Editing an antibody against a DUF6898 protein

The target is a DUF6898 domain-containing protein from Rhodospirillales.

Target sequence: MAGDIDVGEVLFEFIRVGNAVKVTAFHVPTLTEISIVGARGASEAHLKLLGLKRLEYVLAKQRGEG

Starting antibody Fv, with heavy (HC) and light (LC) chains each numbered sequentially: VH: QVQLVQSGAEVKKPGASVKVSCKASGYTFTNHGINWVRQATGQGLEWMGGMIPIFDIIGYAQKFQGRVTMTTNTAISTAYMELSSLRSEDTAVYYCVRELPLGPISLGNGVYDPWGQGTLVTVSS VL: QSVLTQPPSASGTPGQRVTISCSGSSSIGDDTKISWYQQLPGTAPKLLIYSNNKRPSGVPDRFSGSKSGTSASLAIGGLQSEDEADYYCAAPDENVALLVVFGGGTRLTVL

Here is the predicted structure of the unmutated complex.
């Protein structure tokens, strides 16, 4: 986690389903994809942050103890 | 070393605008959040807004929505905060802050390190 | 909007251990992580504690943090005169993207 990092490209997709939004975040350098569900009324910034938080968790787990 | 260096103090009249700059060094500018926090004399800290440039995320406090604009010039690693329609209660020290990168994609969960030195903006009639 | 409540002041004598509380209102949950900032007179705030109880490099171990439920605490052991400062807790808001809520601050006086 420490030191300089190369975040790389993250691609977002938002799909509205009823009162929810499926947020998919795809981390291009590692080919890691996650999806989470957000509220339909949430701002785009908030939805991106939800996806990013989940992606960061998964990426950190992939790195192990590092 | 990571530094944020802000533009100098400003004196403005009510109704004017101010644009404070914040030059970053020692890290990859676009990869980390940059936020603005102000502090009126003898008062506490107030979040104004922030951005995460690499993800095109911008957010403003509701109190400032419509009066504040936060931008960057990534070629010179500089963030800007412009506040319009100034009034006396906007007199404060304005800080830029970097979000501390705590994970592989630079999310710091609202933790700030370092802070700029602060820019005093005085609004007087 | 969320509120973080701190006592407006605290005091102690050199060598004492003092604590400063920070309690949340409605938007601080069990998973919310608290940070603490020290502001010496006439200076910008400095990060003191993050993620409830972690110290950045260069912060002495006599500074410690803890969190239980919606309440957090900063402890300063071996109090020194240079610890006289304002202390702020902070937390990200659960509902507003990017928003960080600061406590009202605690002025610590070293007697």
């Amino acid at each position: 986690m420490a030191g300089d990092i190369d975040v790389g490209e993250v691609l977002f997709e938002f799909i509205r389903v009823g009162n929810a939004v499926k947020v998919t975040a795809f981390h291009v350098p590692t080919l890691t994809e996650i999806s989470i569900v957000g509220a339909r009324g949430a701002s785009e910034a908030h939805l991106k942050l939800l996806g990013l938080k989940r992606l960061e968790y998964v990426l950190a787990k992939q790195r192990g103890e590092g | 070393q990571v530094q944020l260096v802000q533009s100098g103090a400003e004196v403005k009249k009510p109704g004017a605008s101010v644009k404070v700059s914040c030059k970053a060094s020692g890290y990859t500018f676009t990869n980390h959040g940059i936020n603005w926090v102000r502090q009126a004399t003898g008062q506490g800290l107030e979040w104004m807004g922030g951005m995460i440039p690499i993800f095109d995320i911008i957010g403003y406090a509701q109190k400032f929505q419509g009066r504040v604009t936060m931008t960057t010039n990534t070629a010179i690693s500089t963030a800007y905060m412009e506040l319009s329609s100034l009034r006396s209660e906007d007199t404060a020290v304005y800080y830029c802050v970097r979000e501390l990168p705590l994970g592989p994609i630079s999310l710091g969960n609202g933790v700030y390190d370092p802070w700029g030195q602060g820019t005093l903006v005085t609004v007087s009639s | 909007q969320s509120v973080l409540t701190q006592p407006p002041s605290a005091s102690g004598t050199p060598g004492q251990r003092v604590t400063i509380s920070c309690s949340g209102s409605s938007s601080i949950g069990d998973d919310t992580k608290i940070s603490w900032y020290q502001q010496l007179p006439g200076t910008a705030p400095k990060l003191l504690i993050y993620s409830n109880n972690k110290r950045p490099s260069g912060v002495p171990d006599r500074f410690s943090g803890s969190k239980s439920g919606t309440s957090a605490s900063l402890a300063i052991g071996g109090l020194q005169s240079e610890d006289e400062a304002d202390y702020y807790c902070a937390a990200p808001d659960e509902n507003v993207a990017l928003l960080v809520v600061f406590g009202g601050g605690t002025r610590l006086t070293v007697l």

All structures and binding effects here are computed predictions, not measurements.

Are aspartate in place of LC Glu94 and methionine in place of LC Asn95 favourable or unfavourable for binding?

Result: Favourable, by prediction. Both original CDR-L3 residues only graze target His46. The shorter Asp94 gains a backbone hydrogen bond with it while Met95 stays peripheral, so that bond may explain the gain. This design becomes the parent sequence, the base for further edits.

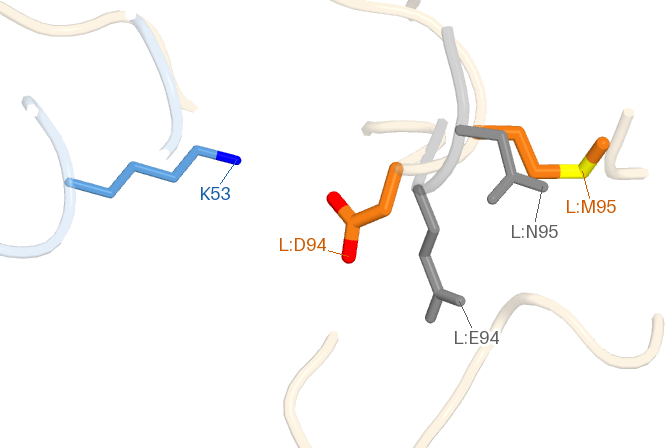
Aspartate at LC 94 and methionine at LC 95 near target Lys53, with old side chains gray, new ones orange and target residues blue. Dashes in these pictures mark polar contacts in a single prediction; the text follows the consensus of the predictions, so the two can differ.

Would leucine in place of HC Phe55 and valine in place of LC Ala97 tighten or loosen the grip?

Result: Loosen it greatly, the prediction says. In the parent, Phe55 of CDR-H2 lies against the target's hydrophobic Val7, Val10, Phe12 and Leu52, while Ala97 meets target Ala45 and His46. No reliable complex emerges, perhaps because leucine cannot cover the patch as the ring does.

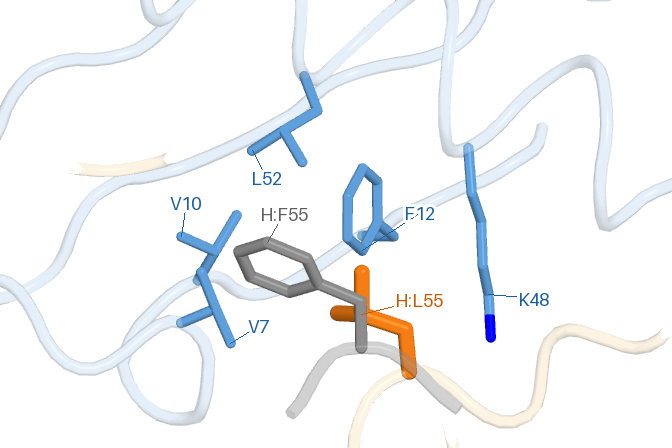
Leucine at HC 55, with target Val7, Val10, Phe12 and Leu52.

What's the binding outcome of proline in place of HC Phe55 and threonine in place of HC Leu107?

Result: A large predicted reduction. Besides losing the ring, this design shortens a CDR-H3 side chain that rested on target Leu52, Lys53 and Glu56. Either loss of nonpolar surface could explain why it finds no convincing fit.

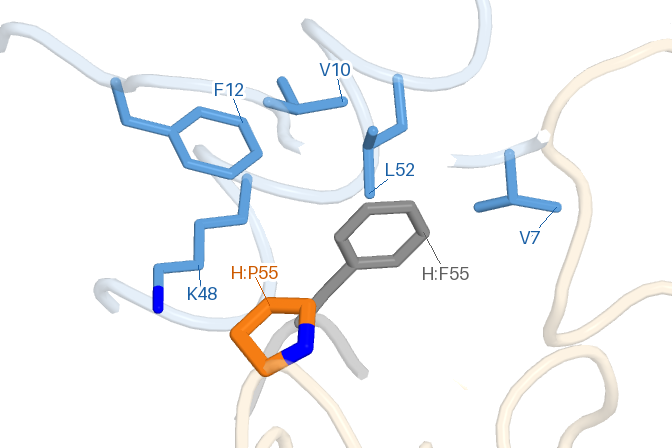
Proline at HC 55, overlaid near target Val7, Val10, Phe12 and Leu52.

How do leucine in place of HC Thr28, leucine in place of HC Ile105 and valine in place of LC Ala97 rate for binding?

Result: Beneficial, as modelled. Leu28 in CDR-H1 gains packing and a backbone hydrogen bond with target Asp4. Leu105 trades target Val7 for Leu52, and both it and HC Leu107 add backbone bonds to target Glu56. Val97 keeps alanine's contacts, suggesting that losing Phe55 drove the second design's setback. All three edits join the parent sequence.

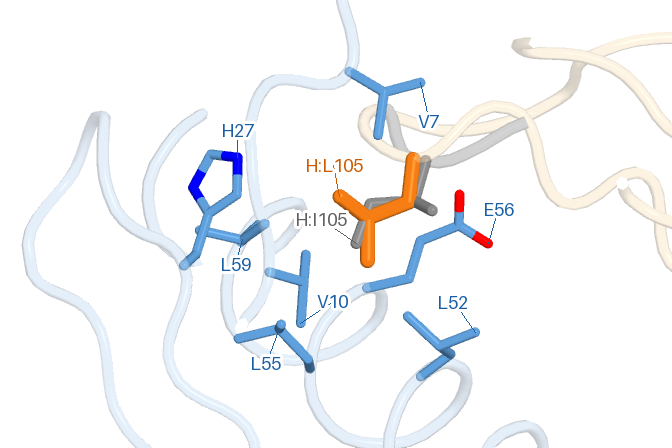
Leucine at HC 105, with target Leu52, Leu55, Glu56 and Leu59.

How is binding affected by threonine in place of HC Asn31 and asparagine in place of HC Ile57?

Result: Very negatively, by prediction. The parent's Asn31 hydrogen-bonds to the backbone of target Ile5, and Ile57 leans on target Lys48 and Leu49. The new placement is uncertain, but threonine may lack the reach, and polar asparagine may suit a greasy contact poorly.

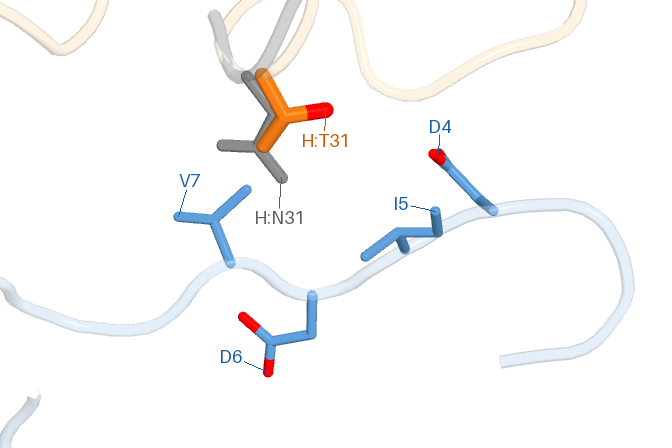
Threonine at HC 31, overlaid near target Ile5 and Val7.

Are valine in place of HC Phe55 and valine in place of HC Pro104 favourable or unfavourable?

Result: Strongly unfavourable, as computed. Pro104 had nestled against the target helix at Glu56, Leu59, Ala60 and Arg63. Losing its rigid ring, or shrinking Phe55, could account for the lack of a dependable complex.

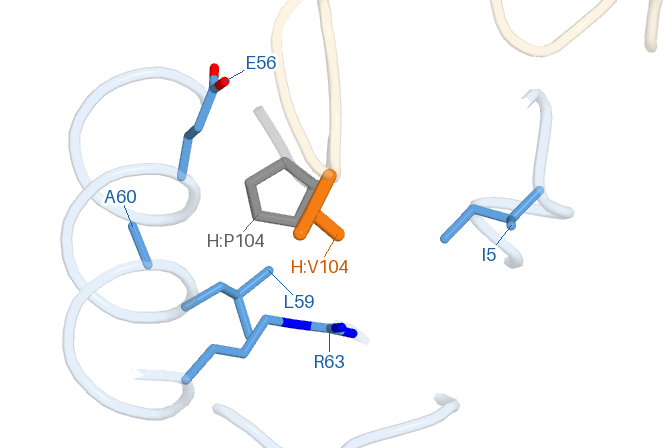
Valine at HC 104, with target Glu56, Leu59, Ala60 and Arg63.

Would threonine in place of HC Ile57, leucine in place of HC Ile58 and aspartate in place of HC Ser106 tighten or loosen the grip?

Result: Loosen it sharply, by prediction. Ser106 had a backbone bond with target Glu56, which might repel aspartate, and threonine offers target Leu49 less nonpolar surface. Ile58 was marginal. Without a trustworthy structure, these remain guesses.

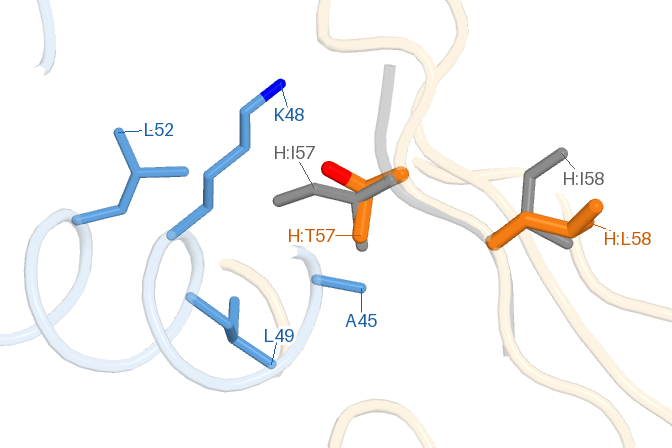
Threonine at HC 57 and leucine at HC 58, overlaid near target Ala45, Lys48 and Leu49.

What's the binding outcome of methionine in place of HC Leu105 and leucine in place of LC Met95?

Result: A steep computed reduction. Met95 had no lasting contact, so suspicion falls on position 105. Flexible methionine may fit among target Leu52, Leu55 and Leu59 less snugly than branched leucine, though no clear bound arrangement emerges.

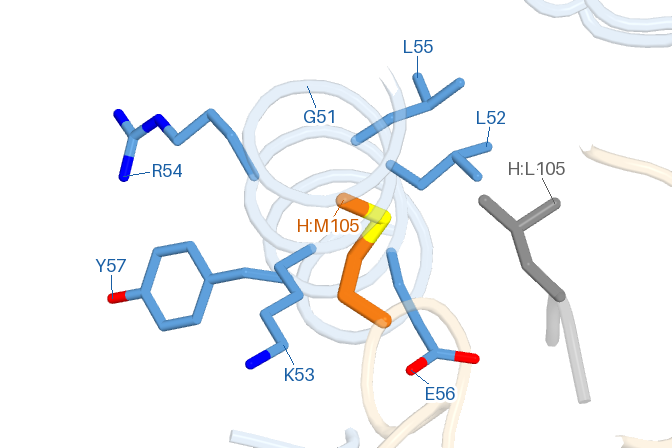
Methionine at HC 105, overlaid near target Leu52, Leu55 and Glu56.

How do glutamate in place of HC Pro104 and glutamine in place of HC Leu105 rate?

Result: Very harmful, the prediction suggests. Both put polar groups where nonpolar side chains met the target helix, and glutamate may also repel target Glu56. The design cannot be placed reliably.

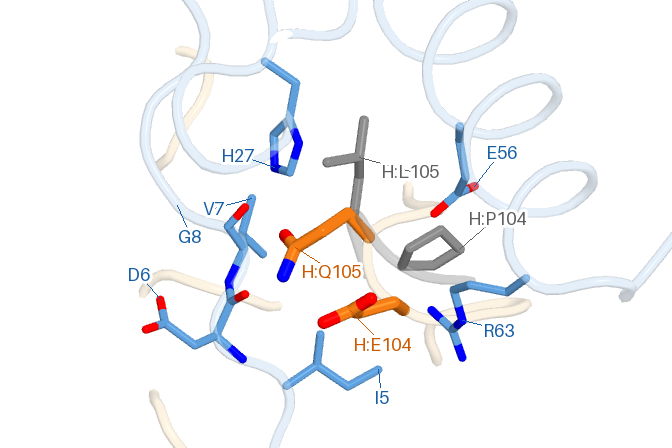
Glutamate at HC 104 and glutamine at HC 105, overlaid near target Val7, Glu56 and Arg63.

How is binding affected by phenylalanine in place of HC Tyr27, serine in place of HC Pro104 and tyrosine in place of LC Val97?

Result: Very negatively, as modelled. Tyr27 only brushed target Asp4, making the other edits likelier reasons that no credible fit appears. Serine may slacken CDR-H3, and tyrosine may crowd target Ala45 and His46.

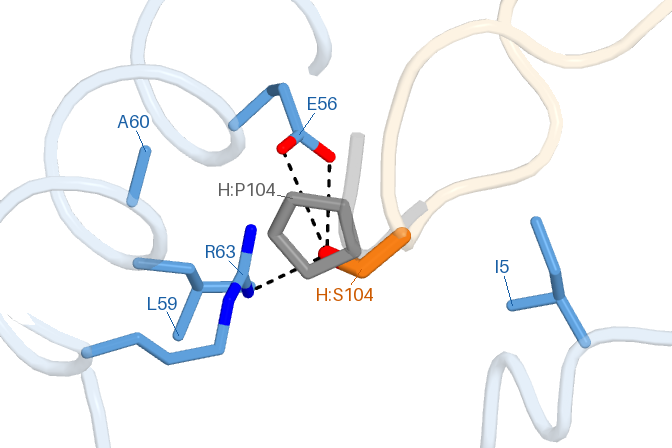
Serine at HC 104, with target Glu56, Leu59, Ala60 and Arg63.

Are phenylalanine in place of HC Ile54, tryptophan in place of HC Ser106 and lysine in place of LC Met95 favourable or unfavourable?

Result: Highly unfavourable, by prediction. Only Ser106 had a firm contact, its backbone bond with target Glu56. Tryptophan may be too bulky there, but the complex is too uncertain to tell.

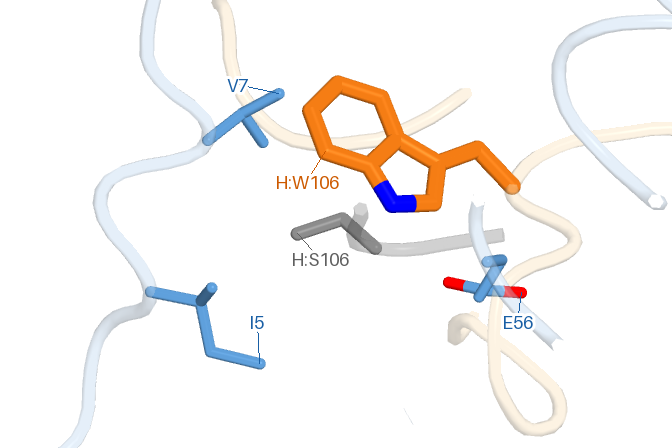
Tryptophan at HC 106, overlaid near target Ile5, Val7 and Glu56.

Would phenylalanine in place of HC Leu28, glutamate in place of HC Pro101 and alanine in place of HC Leu107 tighten or loosen the grip?

Result: Loosen it greatly, as computed. Alanine probably cannot span target Leu52, Lys53 and Glu56 as leucine did. With the binding geometry unresolved, changing Leu28 beside target Asp4, or Pro101 near target Ile5, could also matter.

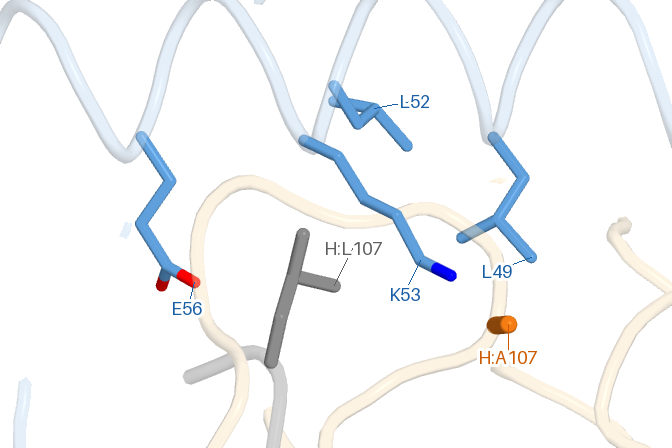
Alanine at HC 107, overlaid near target Leu52, Lys53 and Glu56.

What's the binding outcome of proline in place of HC Ile54, arginine in place of HC Pro104 and aspartate in place of HC Ser106?

Result: A large predicted reduction. Arginine may meet a like charge at target Arg63, as may aspartate at target Glu56, while proline could distort CDR-H2. No dependable structure separates these possibilities.

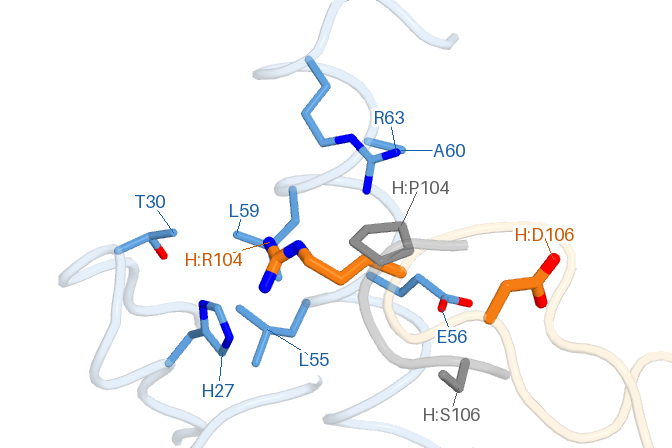
Arginine at HC 104 and aspartate at HC 106, overlaid near target Glu56 and Arg63.

How do glutamate in place of HC Ile58 and histidine in place of HC Ser106 rate?

Result: Highly beneficial, by prediction. His106 keeps the backbone bond with target Glu56, adds a hydrogen bond to the backbone of target Ile5 and rests on target Val7. HC Asn31 shifts its bond to Val7's backbone, and HC Leu28 reaches target Met1. Glu58 stays marginal, so histidine's bridge between target loop and helix is the likelier cause. Both edits enter the parent sequence.

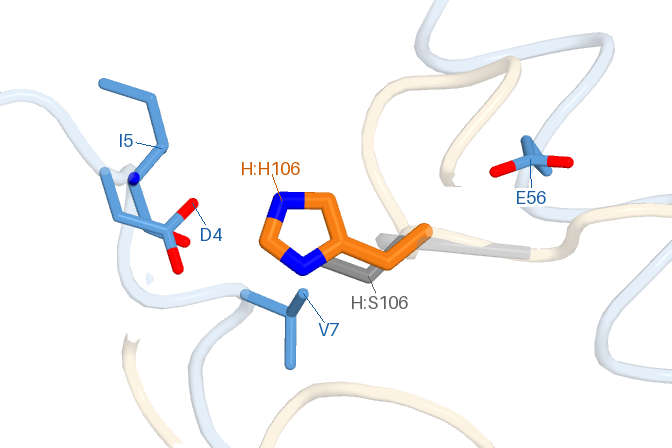
Histidine at HC 106, with target Ile5, Val7 and Glu56.

How is binding affected by histidine in place of HC Leu28 and phenylalanine in place of HC Pro104?

Result: Negatively, as modelled. His28 adds a hydrogen bond to target Asp4 but leaves target Met1 and Asp6. Phe104 loses target Ala60 and gains a backbone bond with target Glu56, while HC His106 and Leu107 lose theirs, suggesting a less well seated loop.

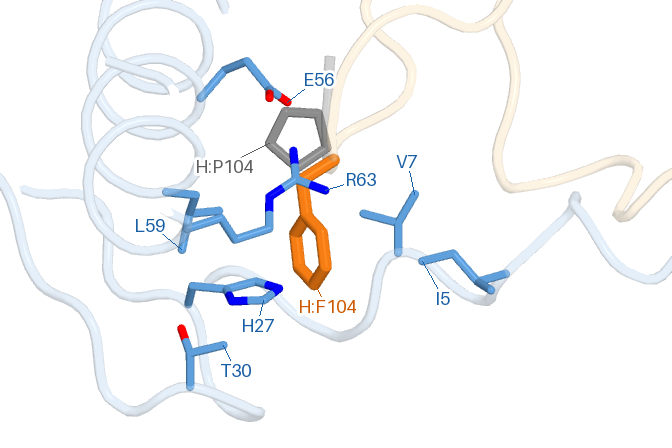
Phenylalanine at HC 104, with target Glu56, Leu59 and Arg63.

Are methionine in place of HC Phe55 and phenylalanine in place of HC Gly103 favourable or unfavourable?

Result: Strongly unfavourable, by prediction. Methionine lacks the flat ring that covered target Val7, Val10 and Leu52, and glycine's spot near target Glu56 may not accommodate bulk. The design has no well-defined placement.

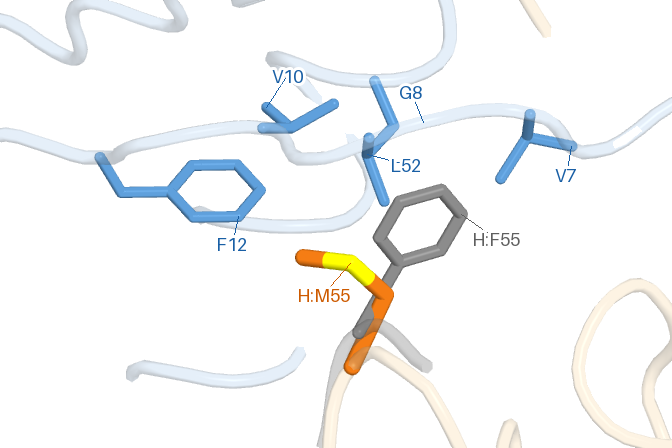
Methionine at HC 55, overlaid near target Val7, Val10 and Leu52.

Would leucine in place of HC Tyr27 and glycine in place of HC Asp56 tighten or loosen the grip?

Result: Loosen it sharply, as computed. Neither position touches the target much before or after, yet HC Leu28 loses target Met1 and Asp6 and its backbone bond with Asp4. Tyr27 may help position its neighbour, though glycine could also unsettle CDR-H2.

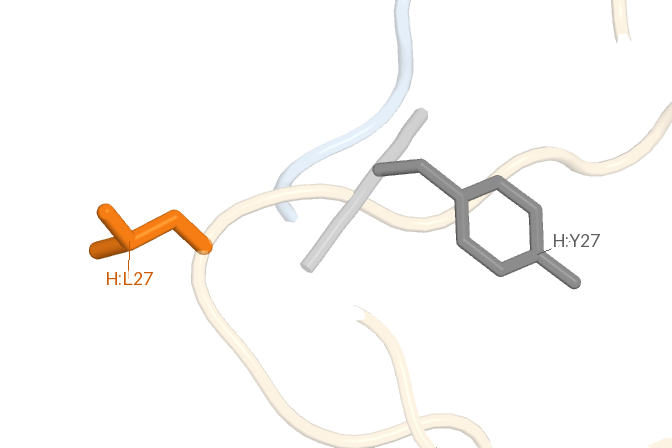
Leucine at HC 27, with no target residue close enough to draw.

The best design overall, predicted to bind far better than the start, carries HC Leu28, Glu58, Leu105 and His106 with LC Asp94, Met95 and Val97.

Final sequence: VH: QVQLVQSGAEVKKPGASVKVSCKASGYLFTNHGINWVRQATGQGLEWMGGMIPIFDIEGYAQKFQGRVTMTTNTAISTAYMELSSLRSEDTAVYYCVRELPLGPLHLGNGVYDPWGQGTLVTVSS VL: QSVLTQPPSASGTPGQRVTISCSGSSSIGDDTKISWYQQLPGTAPKLLIYSNNKRPSGVPDRFSGSKSGTSASLAIGGLQSEDEADYYCAAPDDMVVLLVVFGGGTRLTVL

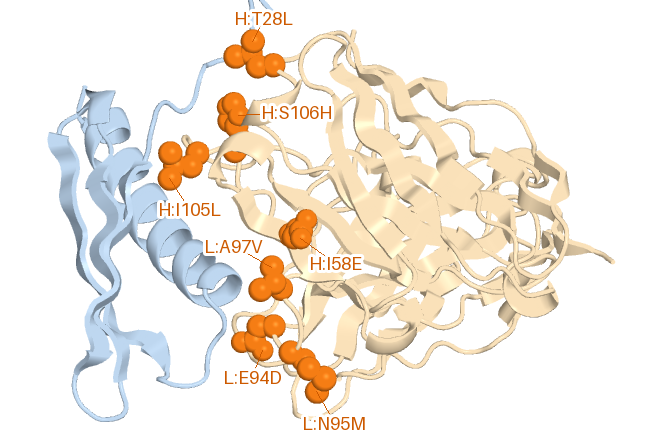
The final complex, with the target pale blue, the binder pale orange and changed side chains as orange spheres.

The predictions favour a binder that holds both the target's N-terminal loop and its helix from Ala45 to Arg63. Aromatic HC Phe55 and hydrogen-bonding HC His106 span the two. Along the helix, they favour rigid HC Pro104 and branched, nonpolar HC Ile57, Leu105 and Leu107, with the CDR-H3 backbone bonded to target Glu56. Compact LC Val97 and a backbone bond from LC Asp94 suit the area around target His46. On the target loop, nonpolar HC Leu28 and polar HC Asn31 and His32 supply packing and hydrogen bonds.

The predictions argue against replacing HC Phe55 or Pro104, shrinking HC Leu107, making HC 57 or 105 polar, or putting aspartate or tryptophan at HC 106. Even residues that hardly meet the target, such as HC Tyr27, deserve care. Because every design combines edits, each single-position preference remains an inference.